# Fitting a minibinder to a thioredoxin domain

How do you grip a surface that is part oily and part charged? This site on a thioredoxin domain-containing protein from Roseibacillus persicicus combines a tryptophan, neighbouring prolines and exposed backbone with nearby lysines and glutamates. A binder has to cover the nonpolar parts without leaving polar groups cut off from both water and partners.

Target sequence: MGMKAILTTIALFLTATFAFAEKEGWTTDLEAAFTKAEKEKKSVLVEFTGSDWCPPCKMMAKNVFTKKEFIEKAGEDFILVELDFPNGDKELKKKNEPYAEKYKIEGFPTVILFDSKGKEYERFFASAHPTVEKFLSHIQSAKK

Starting minibinder, 63 residues: EESEFAKPMYDYLMDMSDEEFLKTREIFDDDISSKDSKYGYPKEQIEELKSVMKRVYIEKLLA

Predicted structure:
């Protein structure tokens, strides 16, 4: 067992960052999400958020969107998409600004629900439903 | 008696360090005073946010 074999194994484990490339259960690629949603016959839930400046957005992330119960239950019916507008990452903010303009976002945190064909059918301020139970209840009732 | 929004906001802000809260409050105050703040907060929640921020400031920093 050589030192090179040990270092190679450690480097592979240390560079396996795909475990954090997508937030657990969330994607940041809206176009891929629409494609996947159509194929799987799922809805798409898009959160417009300000991760490093928006207090209601941060509260929702902590209390709802990162909770395993939410991700598992919402993920049964929705592809989950996060579109972030951080003040500390100008390139990411600029990348996502066309979506905020296209969908006419007027405040954060905004959630938009799309059907499997990419048609918007609901939008609301996420912080209006600030617990896992209330948020799930809202997005489930909106499907009918 | 507190709104469904105000209580979890209060708890969230109280849970952060005093330094982090002061920075958060500064950013929020700047955002709500700016005419260019088109990515701000829901209008119906701004007054509740102001109230919660004031309560947290009093509890954390004015002993």
């Amino acid at each position: 067992m050589g030192m090179k074999a040990i270092l190679t194994t450690i480097a592979l484990f240390l560079t396996a960052t795909f475990a954090f490339a997508e937030k657990e259960g969330w994607t940041t690629d809206l176009e891929a999400a629409f494609t996947k949603a159509e194929k799987e016959k799922k809805s798409v839930l898009v959160e417009f958020t300000g991760s490093d400046w928006c207090p209601p957005c941060k509260m929702m992330a902590k209390n709802v969107f990162t909770k395993k119960e939410f991700i598992e239950k919402a993920g049964e019916d929705f592809i989950l998409v996060e579109l972030d507008f951080p003040n500390g990452d100008k390139e990411l903010k600029k990348k996502n600004e066309p979506y905020a303009e296209k969908y006419k976002i007027e405040g954060f945190p905004t959630v938009i629900l799309f059907d499997s064909k990419g048609k918007e059918y609901e939008r609301f301020f996420a912080s209006a439903h600030p617990t896992v139970e209330k948020f799930l209840s809202h997005i489930q009732s909106a499907k009918k | 008696e507190e709104s469904e929004f105000a209580k979890p906001m209060y708890d969230y802000l109280m849970d952060m360090s005093d330094e982090e809260f002061l920075k958060t409050r500064e950013i929020f105050d700047d955002d709500i005073s700016s005419k260019d703040s088109k990515y701000g907060y829901p209008k119906e929640q701004i007054e509740e946010l102001k109230s919660v921020m004031k309560r947290v400031y009093i509890e954390k920093l004015l002993a």

Every structure and outcome here is computed, and none comes from a binding experiment. Each step mutates the best design so far, called the reference, and is compared with it.

## Step 1: F5V and L13Q

Do F5V and L13Q together improve binding over the starting design?

Prediction: No, binding declines sharply.

In the binder's first helix, F5 rests against target P56, M59 and S127. The shorter valine only grazes target S127 and A128. L13 has no steady target contact, and glutamine there merely brushes target P55. Lost nonpolar coverage may be the cost, though replacing leucine could also disturb the binder's fold. Neither mutation is kept.

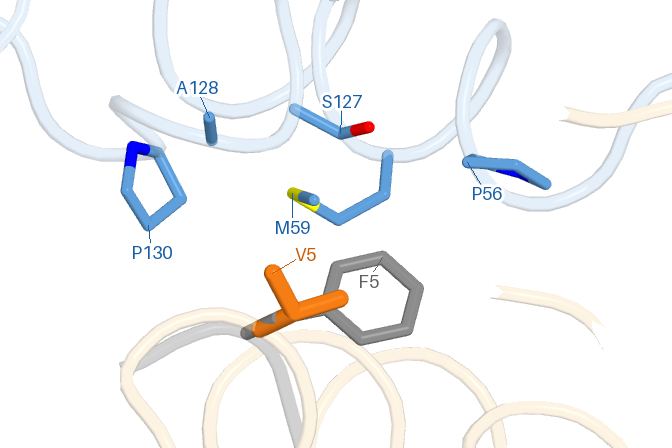
F5V near target P56, M59 and S127, with the old side chain gray, the new one orange and target residues blue. Only one of the repeated predictions is pictured each time, with dashes for its possible hydrogen bonds; the discussion ignores those that don't recur across predictions.

## Step 2: D31S

What would you expect D31S to do to binding strength?

Prediction: Probably strengthen it.

Aspartate and serine at this position in the second helix both make only glancing contact with target W53, so contacts alone do not explain the gain. An uncharged side chain may be easier to accommodate beside the tryptophan ring. D31S joins the reference.

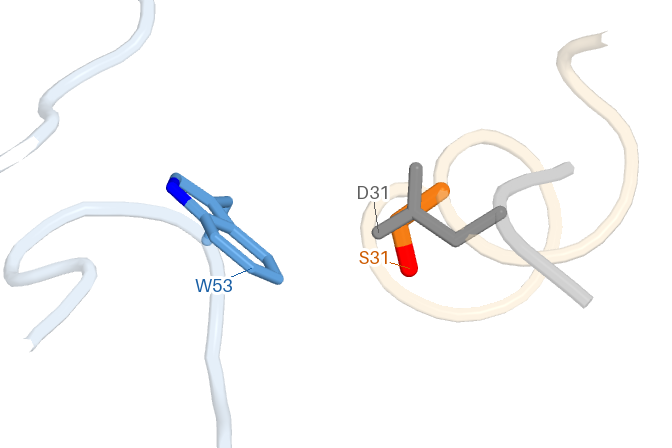
D31S beside target W53.

## Step 3: P42S

Does the P42S variant outperform the reference?

Prediction: No, it underperforms by a wide margin.

P42, in the loop before the binder's third helix, lies against target F125, whereas serine finds no steady partner. Binder Y39 also loses target F85 and K93, and binder F28 loses target P55. Proline's ring plausibly supplies both a nonpolar surface and a restraint on the loop's shape. P42 stays.

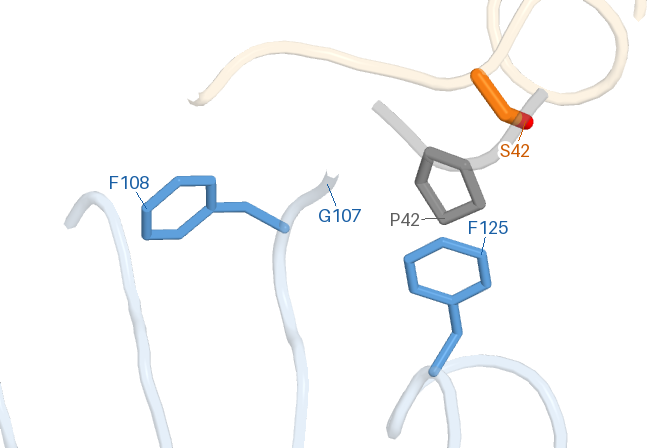
P42S near target G107, F108 and F125.

## Step 4: D36N and Q45E

True or false: D36N with Q45E would bind better than the reference.

Prediction: True, it would.

Loop position 36 makes no lasting target contact before or after. In the third helix, E45 keeps glutamine's hydrogen bond to target S127 and adds another to the backbone of target A128. A carboxylate is a good acceptor for a backbone NH, which may help, but the mutations are not tested separately. Both are carried forward.

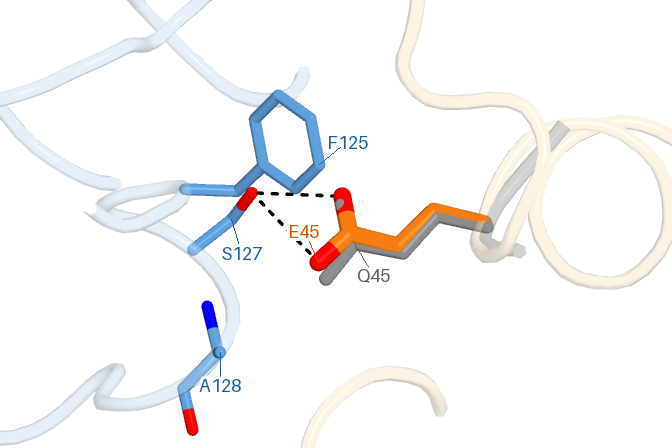
Q45E near target F125, S127 and A128.

## Step 5: F5M, D15W and S31I

Compared with the reference, do F5M, D15W and S31I improve binding?

Prediction: Yes, binding improves.

M5 keeps phenylalanine's contact with target S127 but gives up P56. Farther along the first helix, W15 replaces a salt bridge to target K62 with packing against that lysine, whose long carbon chain can suit an aromatic ring. I31 sits against target W53, as serine does by this stage, but offers more nonpolar surface.

Elsewhere, binder E4 gains contact with target P130, and binder F28 leaves target P55. No single mutation can take the credit, and all three enter the reference.

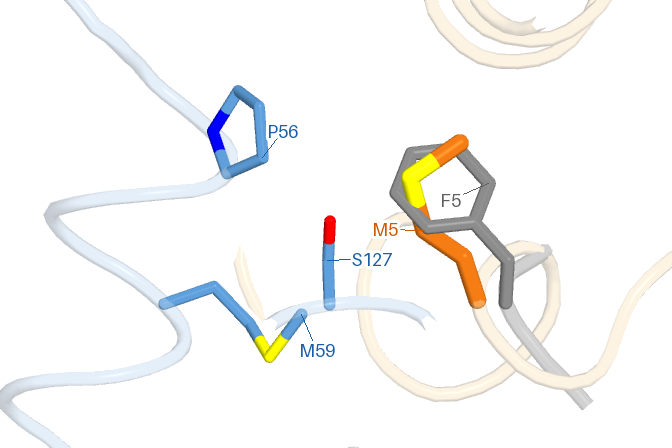
F5M near target P56, M59 and S127.

## Step 6: Y39K

What is Y39K likely to do to binding, if anything?

Prediction: Probably weaken it.

The loop residue Y39 nestles among target W53, F85, K93, E97, A100 and F108. Lysine exchanges all this for a salt bridge to target E97, while binder K38 loses its bridge to target E101. A flexible, charged chain seems a poor substitute for a broad ring in this partly aromatic pocket. Y39 stays.

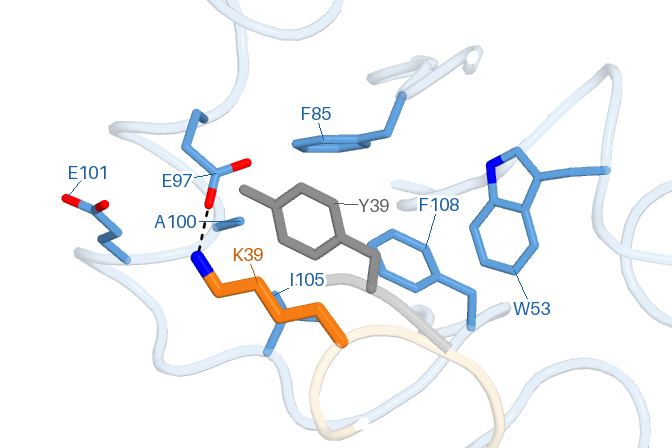
Y39K among target W53, F85, E97 and F108.

## Step 7: W15E and Y39A

Does the variant with W15E and Y39A outperform the reference?

Prediction: No, it underperforms.

E15 forms a salt bridge with target K62 in place of tryptophan's packing. A39 reaches only target F108, and binder K38 again loses target E101. An underfilled pocket would agree with step 6, although W15E may contribute. Both mutations are dropped.

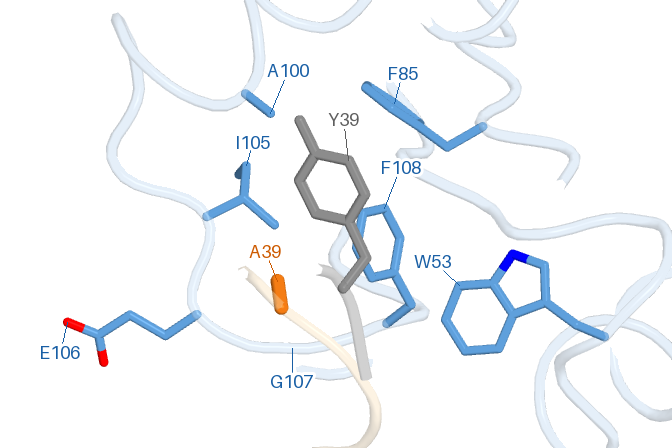
Y39A among target W53, F85, A100 and F108.

## Step 8: M9A, G40W and Y41A

True or false: combining M9A, G40W and Y41A would beat the reference.

Prediction: False, it would fall far short.

In the reference, first-helix M9 covers target P55, P56 and M59. In the loop, G40 makes a backbone-to-backbone hydrogen bond with target F108, while Y41 lies across target W53, C54, P55 and P56 and hydrogen-bonds to the W53 backbone.

The variant cannot be placed reliably on the target, so its contacts are unknown. Stripping large side chains while crowding the loop could account for that. The reference stands.

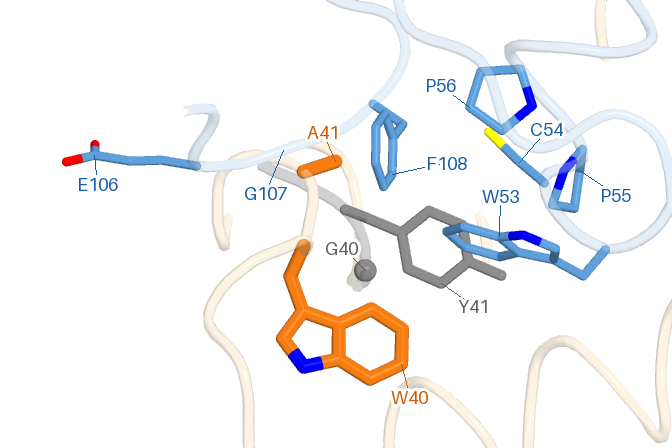
Y41A and G40W near target W53, P55, P56 and F108.

## Step 9: G40W

Does G40W alone improve binding over the reference?

Prediction: No, binding declines steeply.

The backbone hydrogen bond to target F108 disappears, and tryptophan only skims target E106, G107 and F108. Binder Y39 also loses target A100. Glycine, with no side chain and unusual freedom to bend, probably lets the backbones approach closely. G40 stays.

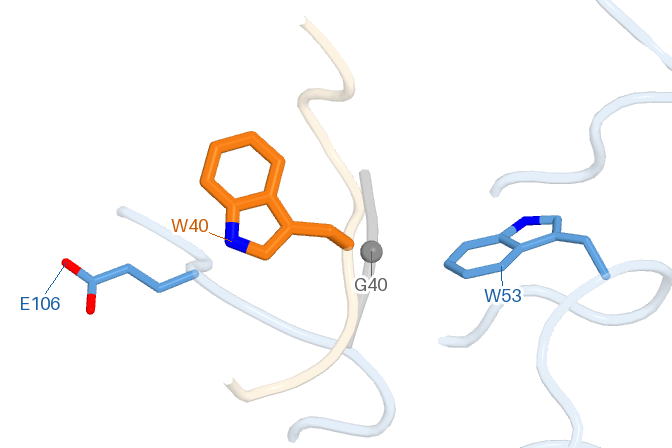
G40W near target W53 and E106.

## Step 10: P42I, E44F and E45Q

How would you expect P42I, E44F and E45Q to affect binding?

Prediction: They probably weaken it.

I42 retains proline's contacts with target G107 and F125 and adds F108 and P109. In the third helix, F44 leans on target F125 as glutamate does in the reference. Q45 hydrogen-bonds to target S127, which E45 by now only grazes.

Despite these additions, binder Y39 loses target W53. Replacing proline may shift the loop at a cost that the extra contacts cannot repay, though no mutation is isolated here. None is kept.

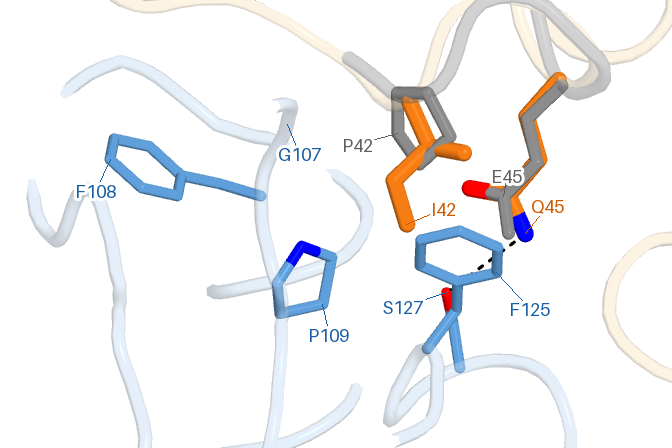
P42I and E45Q near target G107, P109, F125 and S127.

## Step 11: E4D and P42R

Does the variant with E4D and P42R bind better than the reference?

Prediction: No, it binds less well.

Near the binder's N-terminus, D4 preserves the salt bridge to target K134 and the contact with P130, but the shorter chain no longer lies along the lysine. R42 keeps target F125 and loses G107. Either loss could matter, as could removing proline's rigidity. The reference is unchanged.

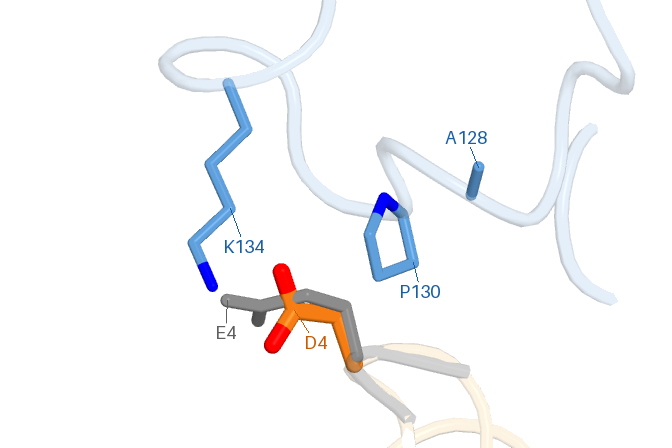
E4D near target A128, P130 and K134.

## Step 12: Y12F

True or false: Y12F would outperform the reference.

Prediction: False, the two would roughly tie.

Either ring on the first helix rests against target K58, M59 and K62. That suggests the ring does the work and tyrosine's hydroxyl adds little here. With no clear gain, Y12 stays.

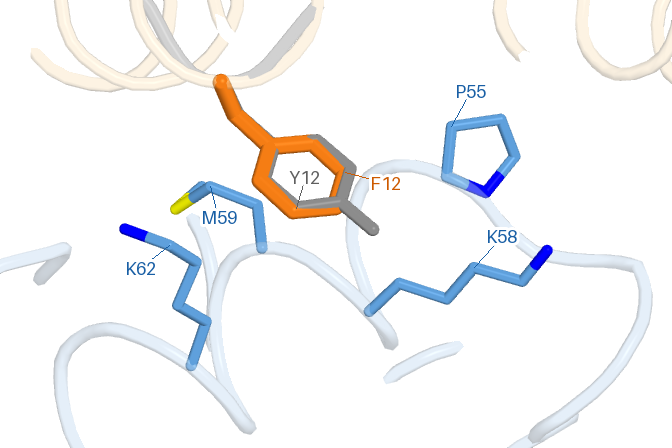
Y12F beside target K58, M59 and K62.

## Step 13: E4Y, T24N and E45D

Is binding improved by E4Y, T24N and E45D together?

Prediction: No, it declines greatly.

In the reference, E4 pairs with target K134 and touches P130, second-helix T24 meets target P55, and E45 brushes target F125 and S127. Tyrosine removes a charge, asparagine lacks threonine's methyl group, and aspartate shortens the reach. The variant has no dependable modelled placement, so contacts cannot identify the cause. All three mutations are discarded.

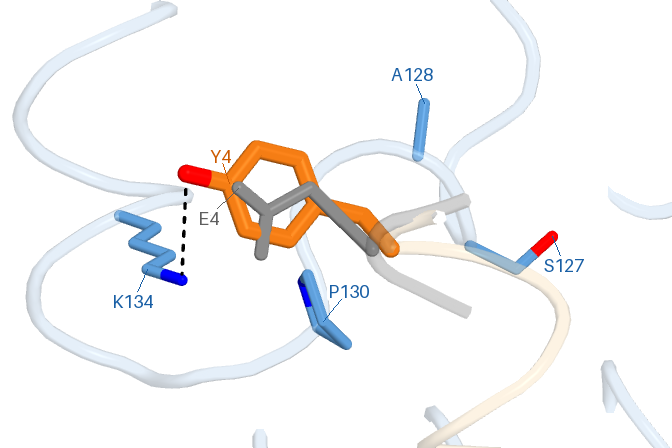
E4Y near target P130 and K134.

## Step 14: Y41E, E44R and E45K

What should Y41E, E44R and E45K do to binding strength?

Prediction: Probably weaken it severely.

E41 abandons tyrosine's contacts along target W53 to P56, instead touching G107 and hydrogen-bonding to the F108 backbone. K45, replacing a loosely engaged glutamate, bonds to that backbone too, while R44 loses target F125. Binder Y39 loses target W53, K93 and E97.

Binder M5 and F28 pick up target P56 and P55 respectively, but the new contacts apparently cannot replace the tyrosines' packing. The reference holds.

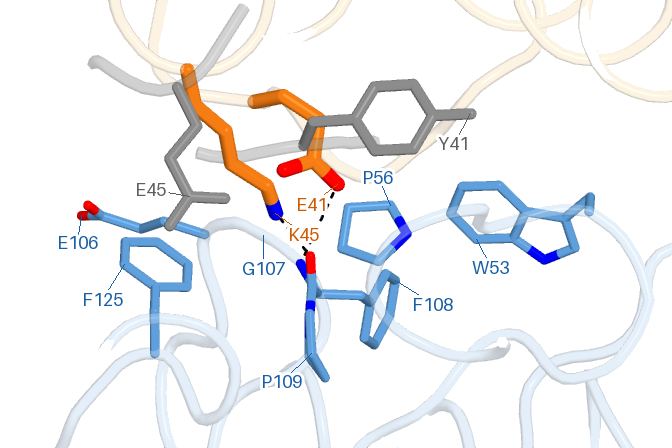
Y41E and E45K near target W53, G107, F108 and F125.

## Step 15: Y41L

Does Y41L outperform the reference at binding?

Prediction: No, it underperforms.

Leucine still contacts target W53, C54 and P56, but misses P55 and cannot make the side-chain hydrogen bond to the W53 backbone. Being nonpolar seems insufficient here, and tyrosine's reach, its hydroxyl or both probably matter. Y41 stays.

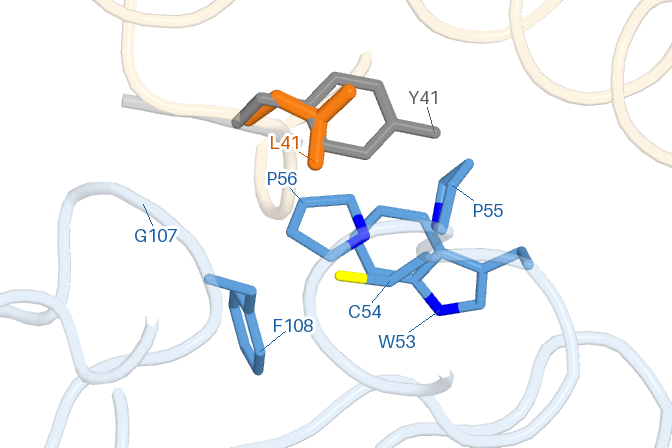
Y41L beside target W53, C54, P55 and P56.

## Step 16: W15E and K38P

True or false: W15E with K38P would bind more strongly than the reference.

Prediction: False, it would bind more weakly.

E15 again trades packing against target K62 for a salt bridge. In the loop, P38 forfeits lysine's salt bridges to target E97 and E101 and makes no steady contact. Lost charge pairing is a plausible cost, but proline also restricts the backbone, and W15E is never tested alone. Neither is kept.

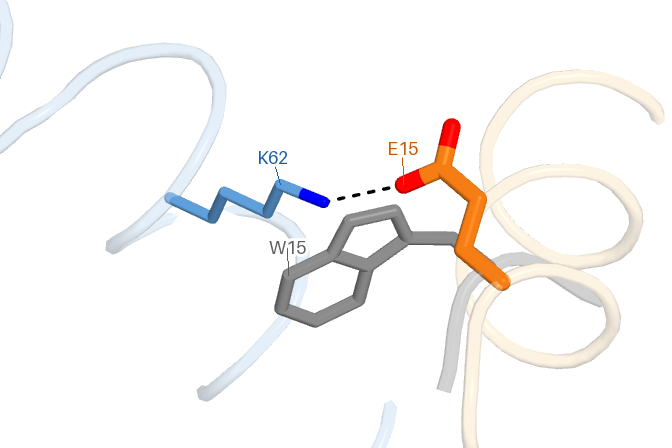
W15E beside target K62.

## The resulting design

The overall best is the reference from step 5, which differs from the start by F5M, D15W, D31I, D36N and Q45E. It is predicted to bind far better than the starting design, with a confidently modelled interface.

Final sequence: EESEMAKPMYDYLMWMSDEEFLKTREIFDDIISSKNSKYGYPKEEIEELKSVMKRVYIEKLLA

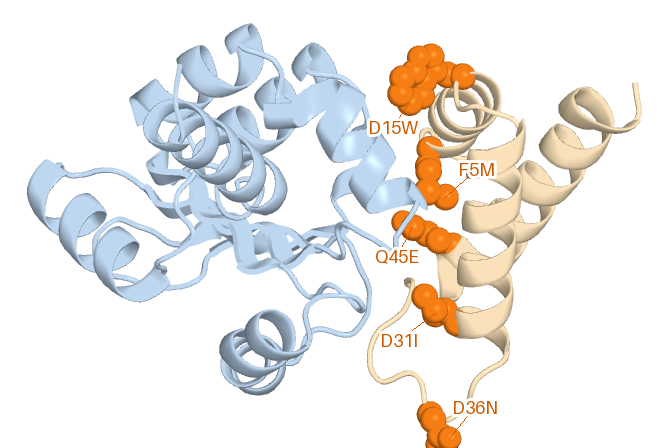
The final complex, with the target pale blue, the binder pale orange and side chains that differ from the start as orange spheres.

## What this target wants from a binder

The predictions favor an interface built around binder residues 38 to 42. K38 offers a positive charge to target E97 and E101, and Y39 fills the pocket lined by target W53, F85 and F108. G40 allows backbone pairing with target F108. Y41 covers target W53 through P56 while supplying a hydrogen bond, and P42 sets a rigid ring against target G107 and F125.

Around this loop, binder M9, L49 and M53 give nonpolar cover to target P55 and P56, and either tyrosine or phenylalanine serves at position 12. The favored design also has an uncharged residue at 31 beside target W53, tryptophan at 15 against target K62 and glutamate at 4 paired with target K134, though support for the last two comes only from combined mutations.

The predictions argue against adding bulk at 40, giving up the tyrosine at 39 or 41, or replacing proline at 42. Above all, they favor preserving the loop's close fit over gaining a new salt bridge or extra contacts at its expense.